# Nanobody variants against a putative pterin-4-alpha-carbinolamine dehydratase

The surface this nanobody covers is made of a helix, the acidic loop that follows it and several neighbouring strands. It belongs to a putative pterin-4-alpha-carbinolamine dehydratase from Pseudomonadota. Every structure and binding outcome here comes from computation rather than experiment.

Target sequence: MTDLIHQSCKPLASGTPALPDSNITTLLQQLHDDWSVQQQPPELLRSFRFKNYYQTMAFVNALAWIAHQEDHHPELEVSYNRCVVHFSTHSIGGISENDFICAAKTDALLATPTEQVKTES

Starting nanobody (VHH, 119 residues): QVQLQESGGGLVQAGGSLRLSCAASGFIVSYRKMGWYRQAPGKEREFVAAIKGNGKTEYADSVKGRFTISRDNAKNTVYLQMNSLKPEDTAVYYCAAEEIGVYGNYLYWGQGTQVTVSS

Predicted structure:
């Protein structure tokens, strides 16, 4: 995993263009293989599956914390054992680097515990 | 308008090679999971290989080591390089594009290209 997970979402200046297709293709290479891009409307999305509603909602709540910390919020579709996460940047009418930063942090919620916990000792 | 057009099929002797192409229009192949499936007469359509939006690949056990999926983003085209072909690889090969849906994912299909491997 590269630098996306270690970045923070940034306020976008007025007039910031959406990411061009070549940048989107490159950034997708840094995410879990289940992410895709919808073109109409332009969104970065992934479907997450779980065993049950408890695990689904635990994931949803963890994601909500990331979204709060980053001040960048996805649209969510949630059912018993599935959550479809949609990232987009409405202020620019497209996909921004912030969408990819948040997607990478979302991926990290499901990483192995060893990779998520760096012990000091 | 979404279209998938396969080409490169044909007749080949066992042990030979073929490269299939899937030209896509109406969407960008690097934005989603693309795959190859095959269907022999009288059998169910089966998974062969996939390349995901991030470039990672996946193969059916029966073709691992012999087939390679790849893509050329500039040409918006997905390829299946088939080496060490066997008679059991004879089938119509279909290109597929995955779309994520709220009730599950689904596949768009091409029209298929025939691959026939003679002994």
């Amino acid at each position: 995993m590269t630098d996306l997970i270690h970045q923070s979402c940034k306020p976008l200046a007025s007039g910031t263009p959406a990411l061009p297709d070549s940048n989107i293709t490159t950034l997708l290479q840094q995410l879990h293989d289940d992410w895709s891009v919808q073109q109409q409307p332009p969104e970065l999305l992934r479907s997450f599956r779980f065993k049950n509603y408890y695990q689904t909602m635990a994931f949803v709540n963890a994601l909500a914390w990331i979204a709060h910390q980053e001040d960048h919020h996805p649209e969510l579709e949630v059912s018993y054992n599935r959550c479809v996460v949609h990232f987009s940047t409405h202020s620019i009418g497209g996909i921004s680097e912030n969408d990819f930063i948040c997607a990478a942090k979302t991926d990290a919620l499901l990483a192995t515990p060893t990779e998520q916990v760096k012990t000091e000792s | 308008q979404v279209q998938l057009q396969e080409s490169g099929g044909g007749l080949v002797q066992a042990g030979g090679s073929l490269r299939l192409s899937c030209a896509a229009s109406g969407f960008i192949v690097s934005y989603r999971k693309m795959g190859w499936y095959r269907q022999a007469p009288g059998k169910e359509r089966e998974f062969v290989a996939a390349i995901k939006g991030n470039g990672k690949t996946e193969y059916a056990d029966s073709v691992k080591g012999r087939f390679t999926i790849s893509r050329d983003n500039a040409k918006n085209t997905v390829y299946l390089q088939m080496n060490s072909l066997k008679p059991e690889d004879t089938a119509v090969y279909y290109c597929a594009a995955e779309e994520i849906g709220v009730y599950g994912n689904y596949l768009y299909w091409g029209q298929g290209t025939q691959v026939t491997v003679s002994s």

Residues are numbered sequentially along each chain, not by an antibody scheme. Each step makes one substitution in the reference, meaning the best binder so far. The first reference is the starting nanobody, which cannot be placed on the target with confidence.

## The CDR1 and CDR2 loops

Step 1 is K to R at position 52, in CDR2, and its predicted affinity comes out about even with the reference. R52 lies against target D33 and forms a salt bridge with target D34. The original lysine has no reliable contacts to compare, though the shared positive charge may explain the tie. K52 stays.

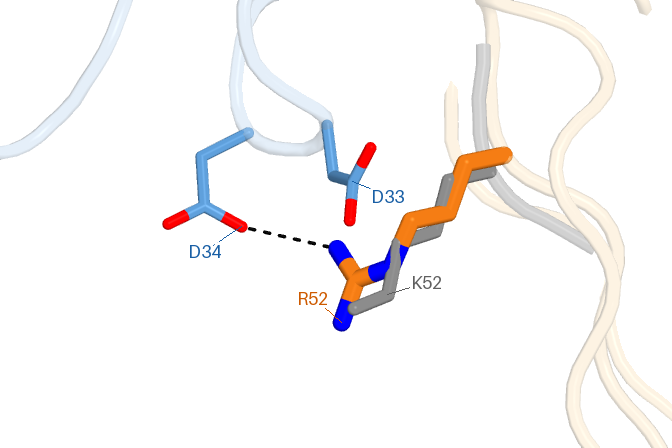
K to R at position 52, with the old side chain in gray, the new one in orange and target D33 and D34 in blue. The close-ups each come from a single predicted structure, whose polar contacts are dashed; the text follows the consensus of the predictions, so the two can differ.

Should the binder carry Y to R at position 31, in CDR1 (step 2), its affinity is expected to fall. An aromatic ring gives way to a flexible, charged chain, but neither version docks reliably, so no contact explains the loss.

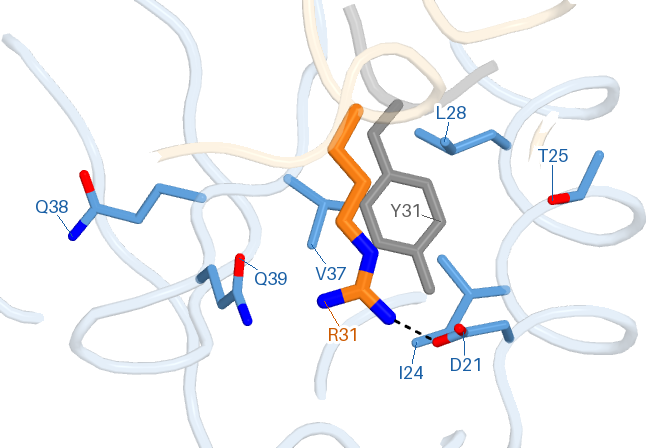
Y to R at position 31, shown with target D21, I24, V37 and Q39.

Under N to M at position 54, in CDR2 (step 3), predicted binding is worse. Methionine is longer and lacks asparagine's hydrogen-bonding amide. The placement remains uncertain, leaving the cause open.

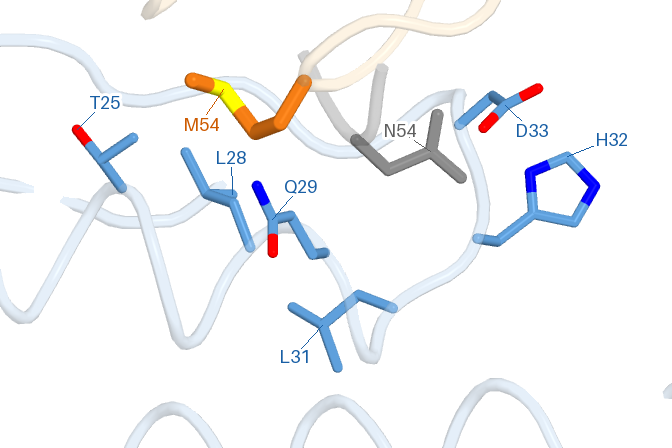
N to M at position 54, shown with target Q29, L31, H32 and D33.

Step 4 is R to K at position 32, in CDR1, and its computed affinity comes out ahead. The binder now takes a definite position, with K32 just grazing target S36 and V37. Lysine keeps the charge with a smaller tip, which may fit more easily beside this strand, although such light contact says little. This variant becomes the reference.

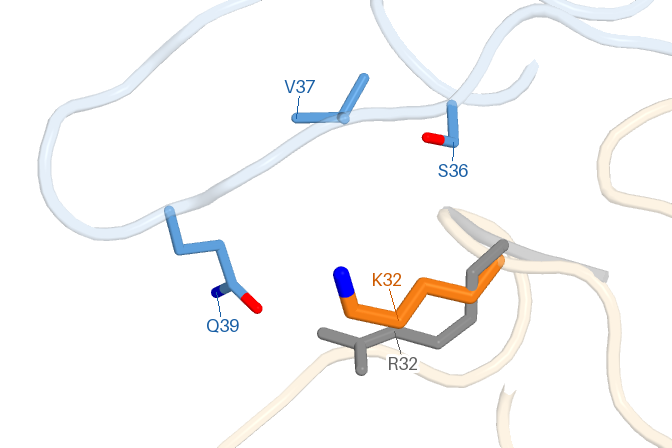
R to K at position 32, shown with target S36, V37 and Q39.

## The target helix and its surroundings

With Y to K at position 31 (step 5), affinity is predicted to fall sharply. In the reference, Y31 rests on target I24, V37 and Q39, hydrogen-bonds to target D21, and makes a backbone-to-backbone hydrogen bond with target V37. The lysine variant has no dependable placement, probably because a charged chain is a poor substitute for a ring on this partly hydrophobic patch.

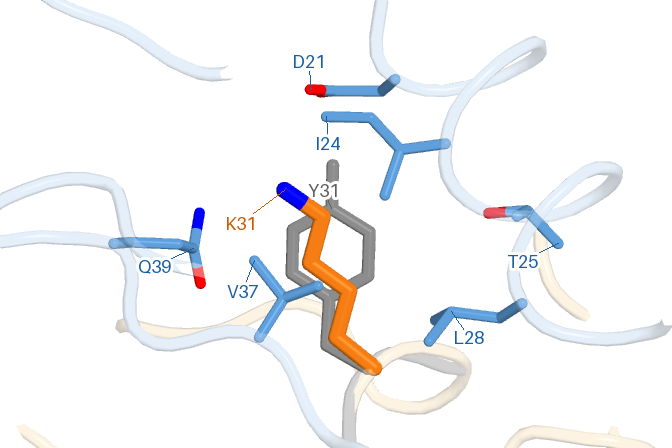
Y to K at position 31, laid onto the reference's pose, with target D21, I24, V37 and Q39.

Under G to I at position 101, in CDR3 (step 6), modelled binding is worse. G101 skims target S47 and V84, while I101 skims only the valine. The branched side chain gains no real packing and may restrict a loop that benefits from glycine's flexibility.

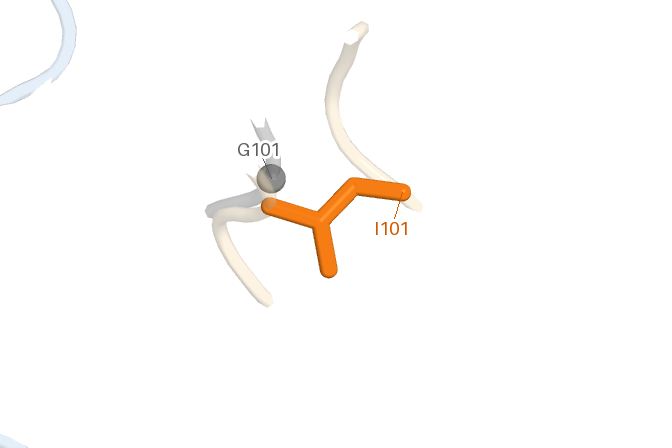
G to I at position 101, with no target residue close enough to draw.

Step 7 is S to Q at position 30, in CDR1, and its predicted affinity comes out far behind. S30 sits against T25 on the target helix and hydrogen-bonds to it. With glutamine the complex becomes uncertain, suggesting that this side chain, though also polar, is too long for so close an approach.

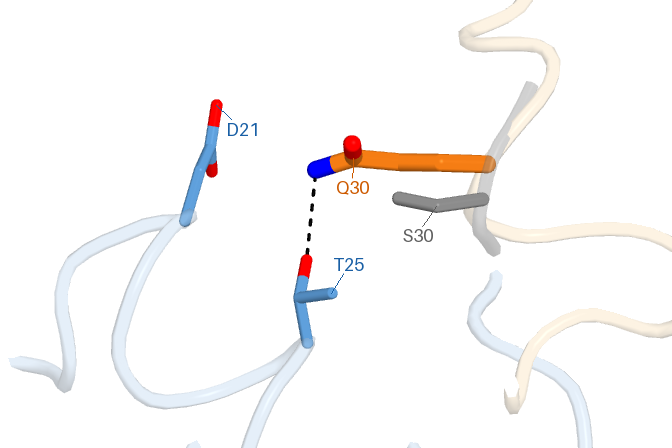
S to Q at position 30, shown with target D21 and T25.

Should the binder carry Y to S at position 31 (step 8), its computed affinity drops steeply. Serine keeps a hydroxyl but lacks the ring that covers target I24, V37 and Q39, and the binder no longer docks convincingly. A hydroxyl alone appears insufficient.

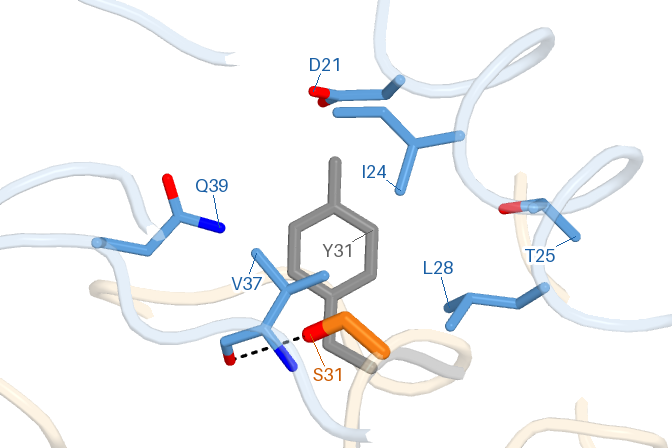
Y to S at position 31, shown with target D21, I24, V37 and Q39.

Under K to D at position 56, in CDR2 (step 9), predicted binding is worse. K56 forms a salt bridge with D33 in the loop after the target helix, whereas the aspartate variant cannot be placed reliably. Reversing the charge likely turns attraction into repulsion.

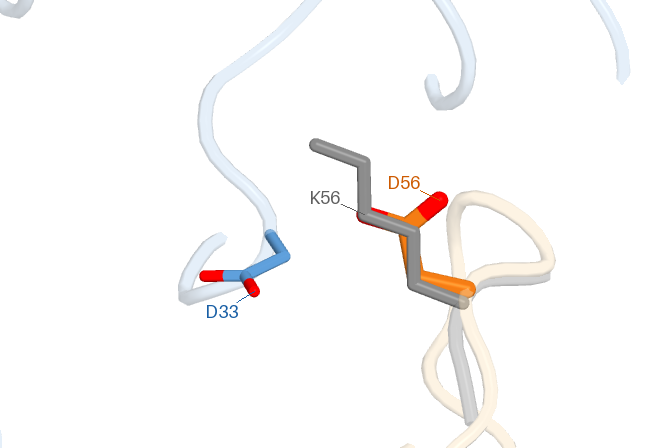
K to D at position 56, shown with target D33.

Step 10 is Y to F at position 31, and its modelled affinity comes out far ahead. F31 keeps the packing on target I24, V37 and Q39 and the backbone bond to V37. It also lies against target D21, where tyrosine makes a hydrogen bond. The ring seems to be the useful part, and the hydroxyl may cost more to strip of water than its bond repays. The reference now carries F31 and K32.

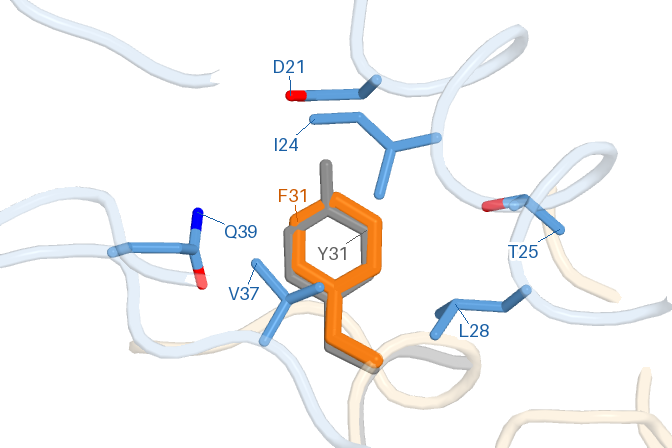
Y to F at position 31, shown with target D21, I24, V37 and Q39.

## Target R82 and the acidic loop

With Y to E at position 103, in CDR3 (step 11), affinity is expected to hold about steady. Either side chain only brushes target R82, so the new negative charge forms no salt bridge. Binder V102 loses its packing on target V84 at little apparent cost. Y103 stays.

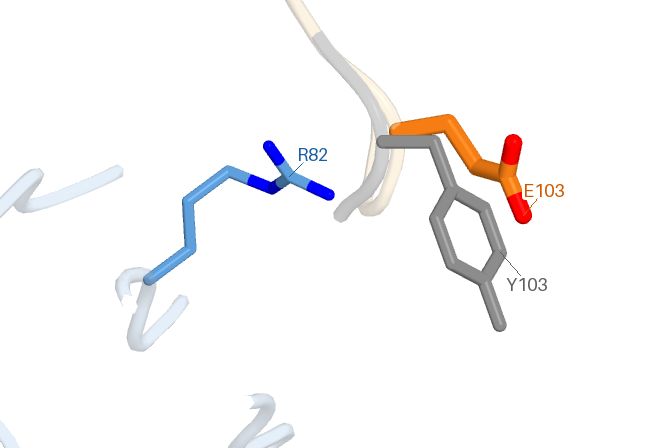
Y to E at position 103, shown with target R82.

Under N to L at position 54 (step 12), computed binding is far worse. N54 lies against target Q29 and D33 and hydrogen-bonds to the backbone of target L31. Leucine keeps only the Q29 contact. Elsewhere, binder S30 loses its hold on target T25, binder K52 moves its salt bridge from target D33 to D34, and binder F31 gains contact with target L28. Since methionine also ranks below asparagine, this site appears to prefer a polar group that can bond to the loop's backbone.

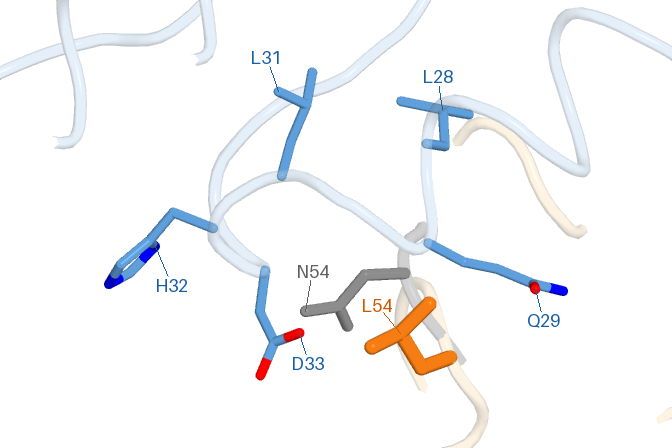
N to L at position 54, shown with target Q29, L31 and D33.

Step 13 is K to H at position 52, and its predicted affinity comes out ahead. Both residues rest on target D33, but histidine exchanges lysine's salt bridge for a hydrogen bond to that residue's backbone. Binder K56 gains packing on target D33 as binder N54 loses it, and binder V102 trades packing on target V84 for a backbone hydrogen bond to target R82. Given the tie with arginine, a compact hydrogen-bonding ring may suit this site better than a long cation. H52 joins the reference.

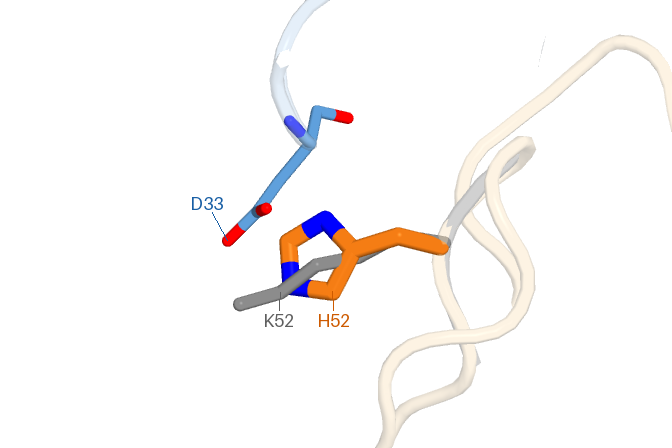
K to H at position 52, shown with target D33.

## Packing along the helix and strands

Should the binder carry F to S at position 31 (step 14), its affinity is predicted to fall a long way. S31 keeps the backbone bond and packing with target V37, but loses target D21, I24 and Q39. Binder I28 also loses its backbone hydrogen bond to target Q39, while binder N54 regains packing on target D33. Backbone pairing apparently cannot make up for the missing ring.

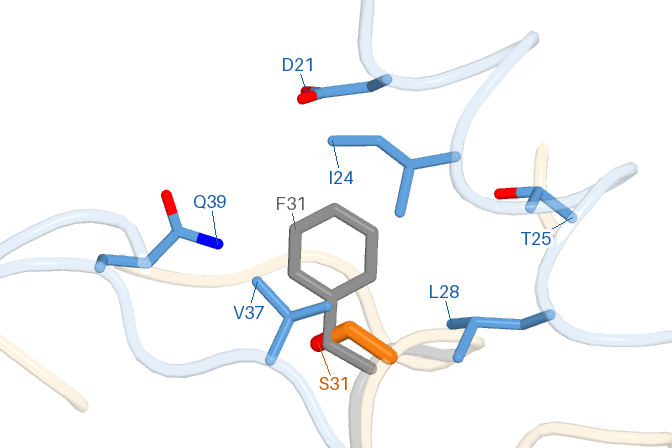
F to S at position 31, shown with target D21, I24, V37 and Q39.

Under G to Y at position 101 (step 15), modelled binding is worse. Despite its size, tyrosine makes only the same glancing contact with target R82 and V84 as glycine, and binder N54 again gains packing on target D33. These contacts do not explain the loss. As with isoleucine, the cost may lie in the shape of CDR3.

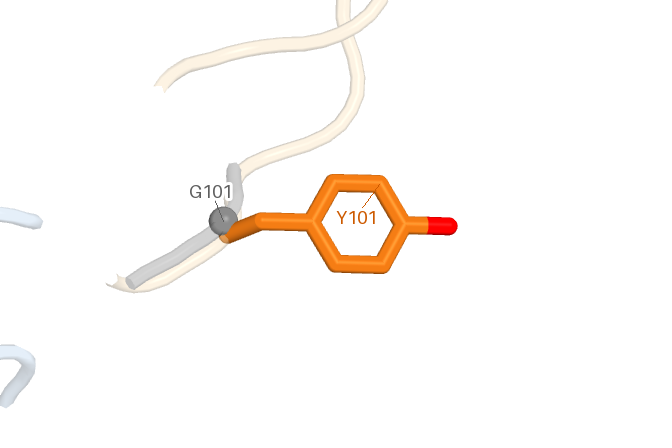
G to Y at position 101, with no target residue near enough to show.

Step 16 is F to I at position 31, and its computed affinity comes out far behind. F31 spans target D21, I24, V37 and Q39, whereas the isoleucine variant has no trustworthy placement. Hydrophobicity alone seems insufficient, as a short, branched chain lacks the ring's reach and flat face.

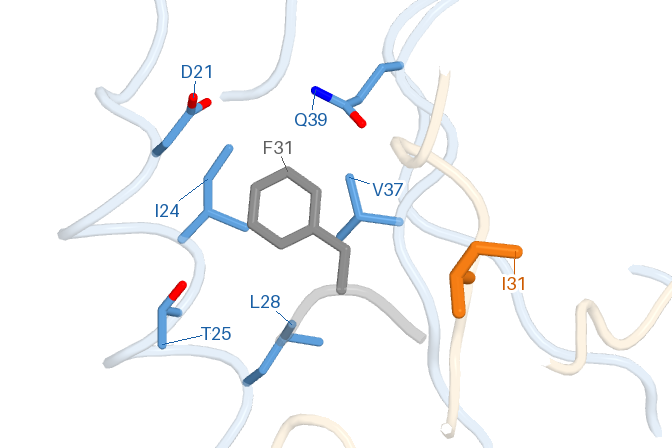
F to I at position 31, laid onto the reference's pose, with target D21, I24, V37 and Q39.

With S to G at position 30 (step 17), affinity is expected to fall. The hydrogen bond and packing with target T25 disappear, leaving a faint contact with target L28. At target D33, binder N54 swaps a hydrogen bond for packing, and binder E58 brings a like charge close. Taken with the glutamine result, this suggests that serine offers both the size and the hydroxyl that suit the helix.

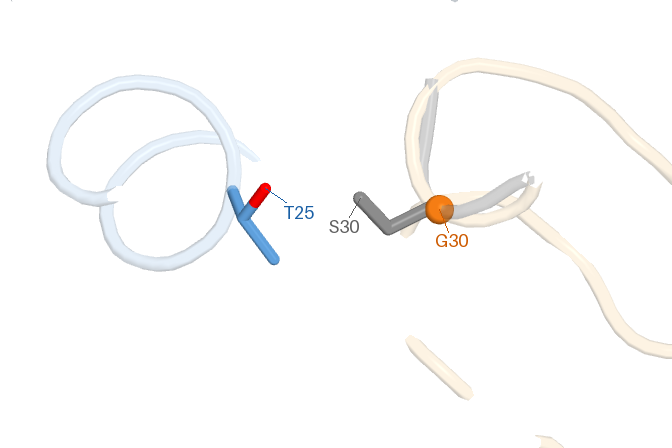
S to G at position 30, shown with target T25.

Under G to F at position 53, in CDR2 (step 18), predicted binding is far worse. G53 lies just within reach of target L28 and D33, and with phenylalanine the docking becomes uncertain. There is probably no room for a ring here, or the turn may need glycine's backbone freedom.

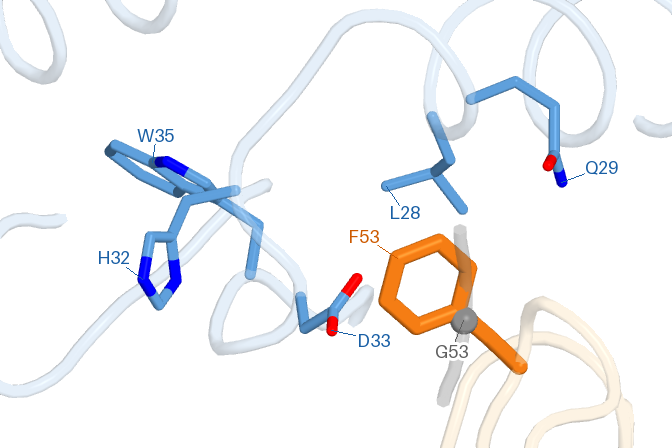
G to F at position 53, shown with target L28, Q29, H32, D33 and W35.

## The whole interface

The best design is the reference from step 13, which combines R to K at position 32, Y to F at position 31 and K to H at position 52. It is predicted to bind far better than the start, and its interface is modelled with confidence.

Final nanobody: QVQLQESGGGLVQAGGSLRLSCAASGFIVSFKKMGWYRQAPGKEREFVAAIHGNGKTEYADSVKGRFTISRDNAKNTVYLQMNSLKPEDTAVYYCAAEEIGVYGNYLYWGQGTQVTVSS

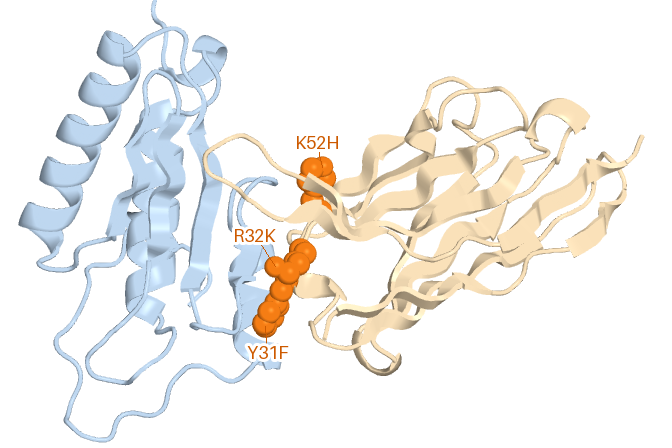
The final complex, with the target in pale blue, the binder in pale orange and the side chains that differ from the start as orange spheres.

In CDR1, the predictions favor phenylalanine at position 31, lying across target D21, I24, V37 and Q39. Tyrosine ranks well below it, and the charged, small and branched replacements each lose to the ring they replace. Beside it, the predictions prefer serine at 30 for its bond to target T25, and lysine over arginine at 32, which in the final model bonds to the backbone of target V37. Binder I28 adds contacts with target D21 and Q39.

In CDR2, they favor polar side chains around target D33: histidine at 52, asparagine at 54 and a positive lysine at 56, with glycine kept at 53. In CDR3, I100 rests on target L45, R46 and V84, and V102 meets target E77 and R82, though neither position is varied here. Position 103 accepts tyrosine or glutamate about equally.

The predictions argue against losing the ring at 31, lengthening or removing the side chain at 30, adding bulk at 53 or 101, placing a hydrophobic residue at 54, and putting a negative charge at 56.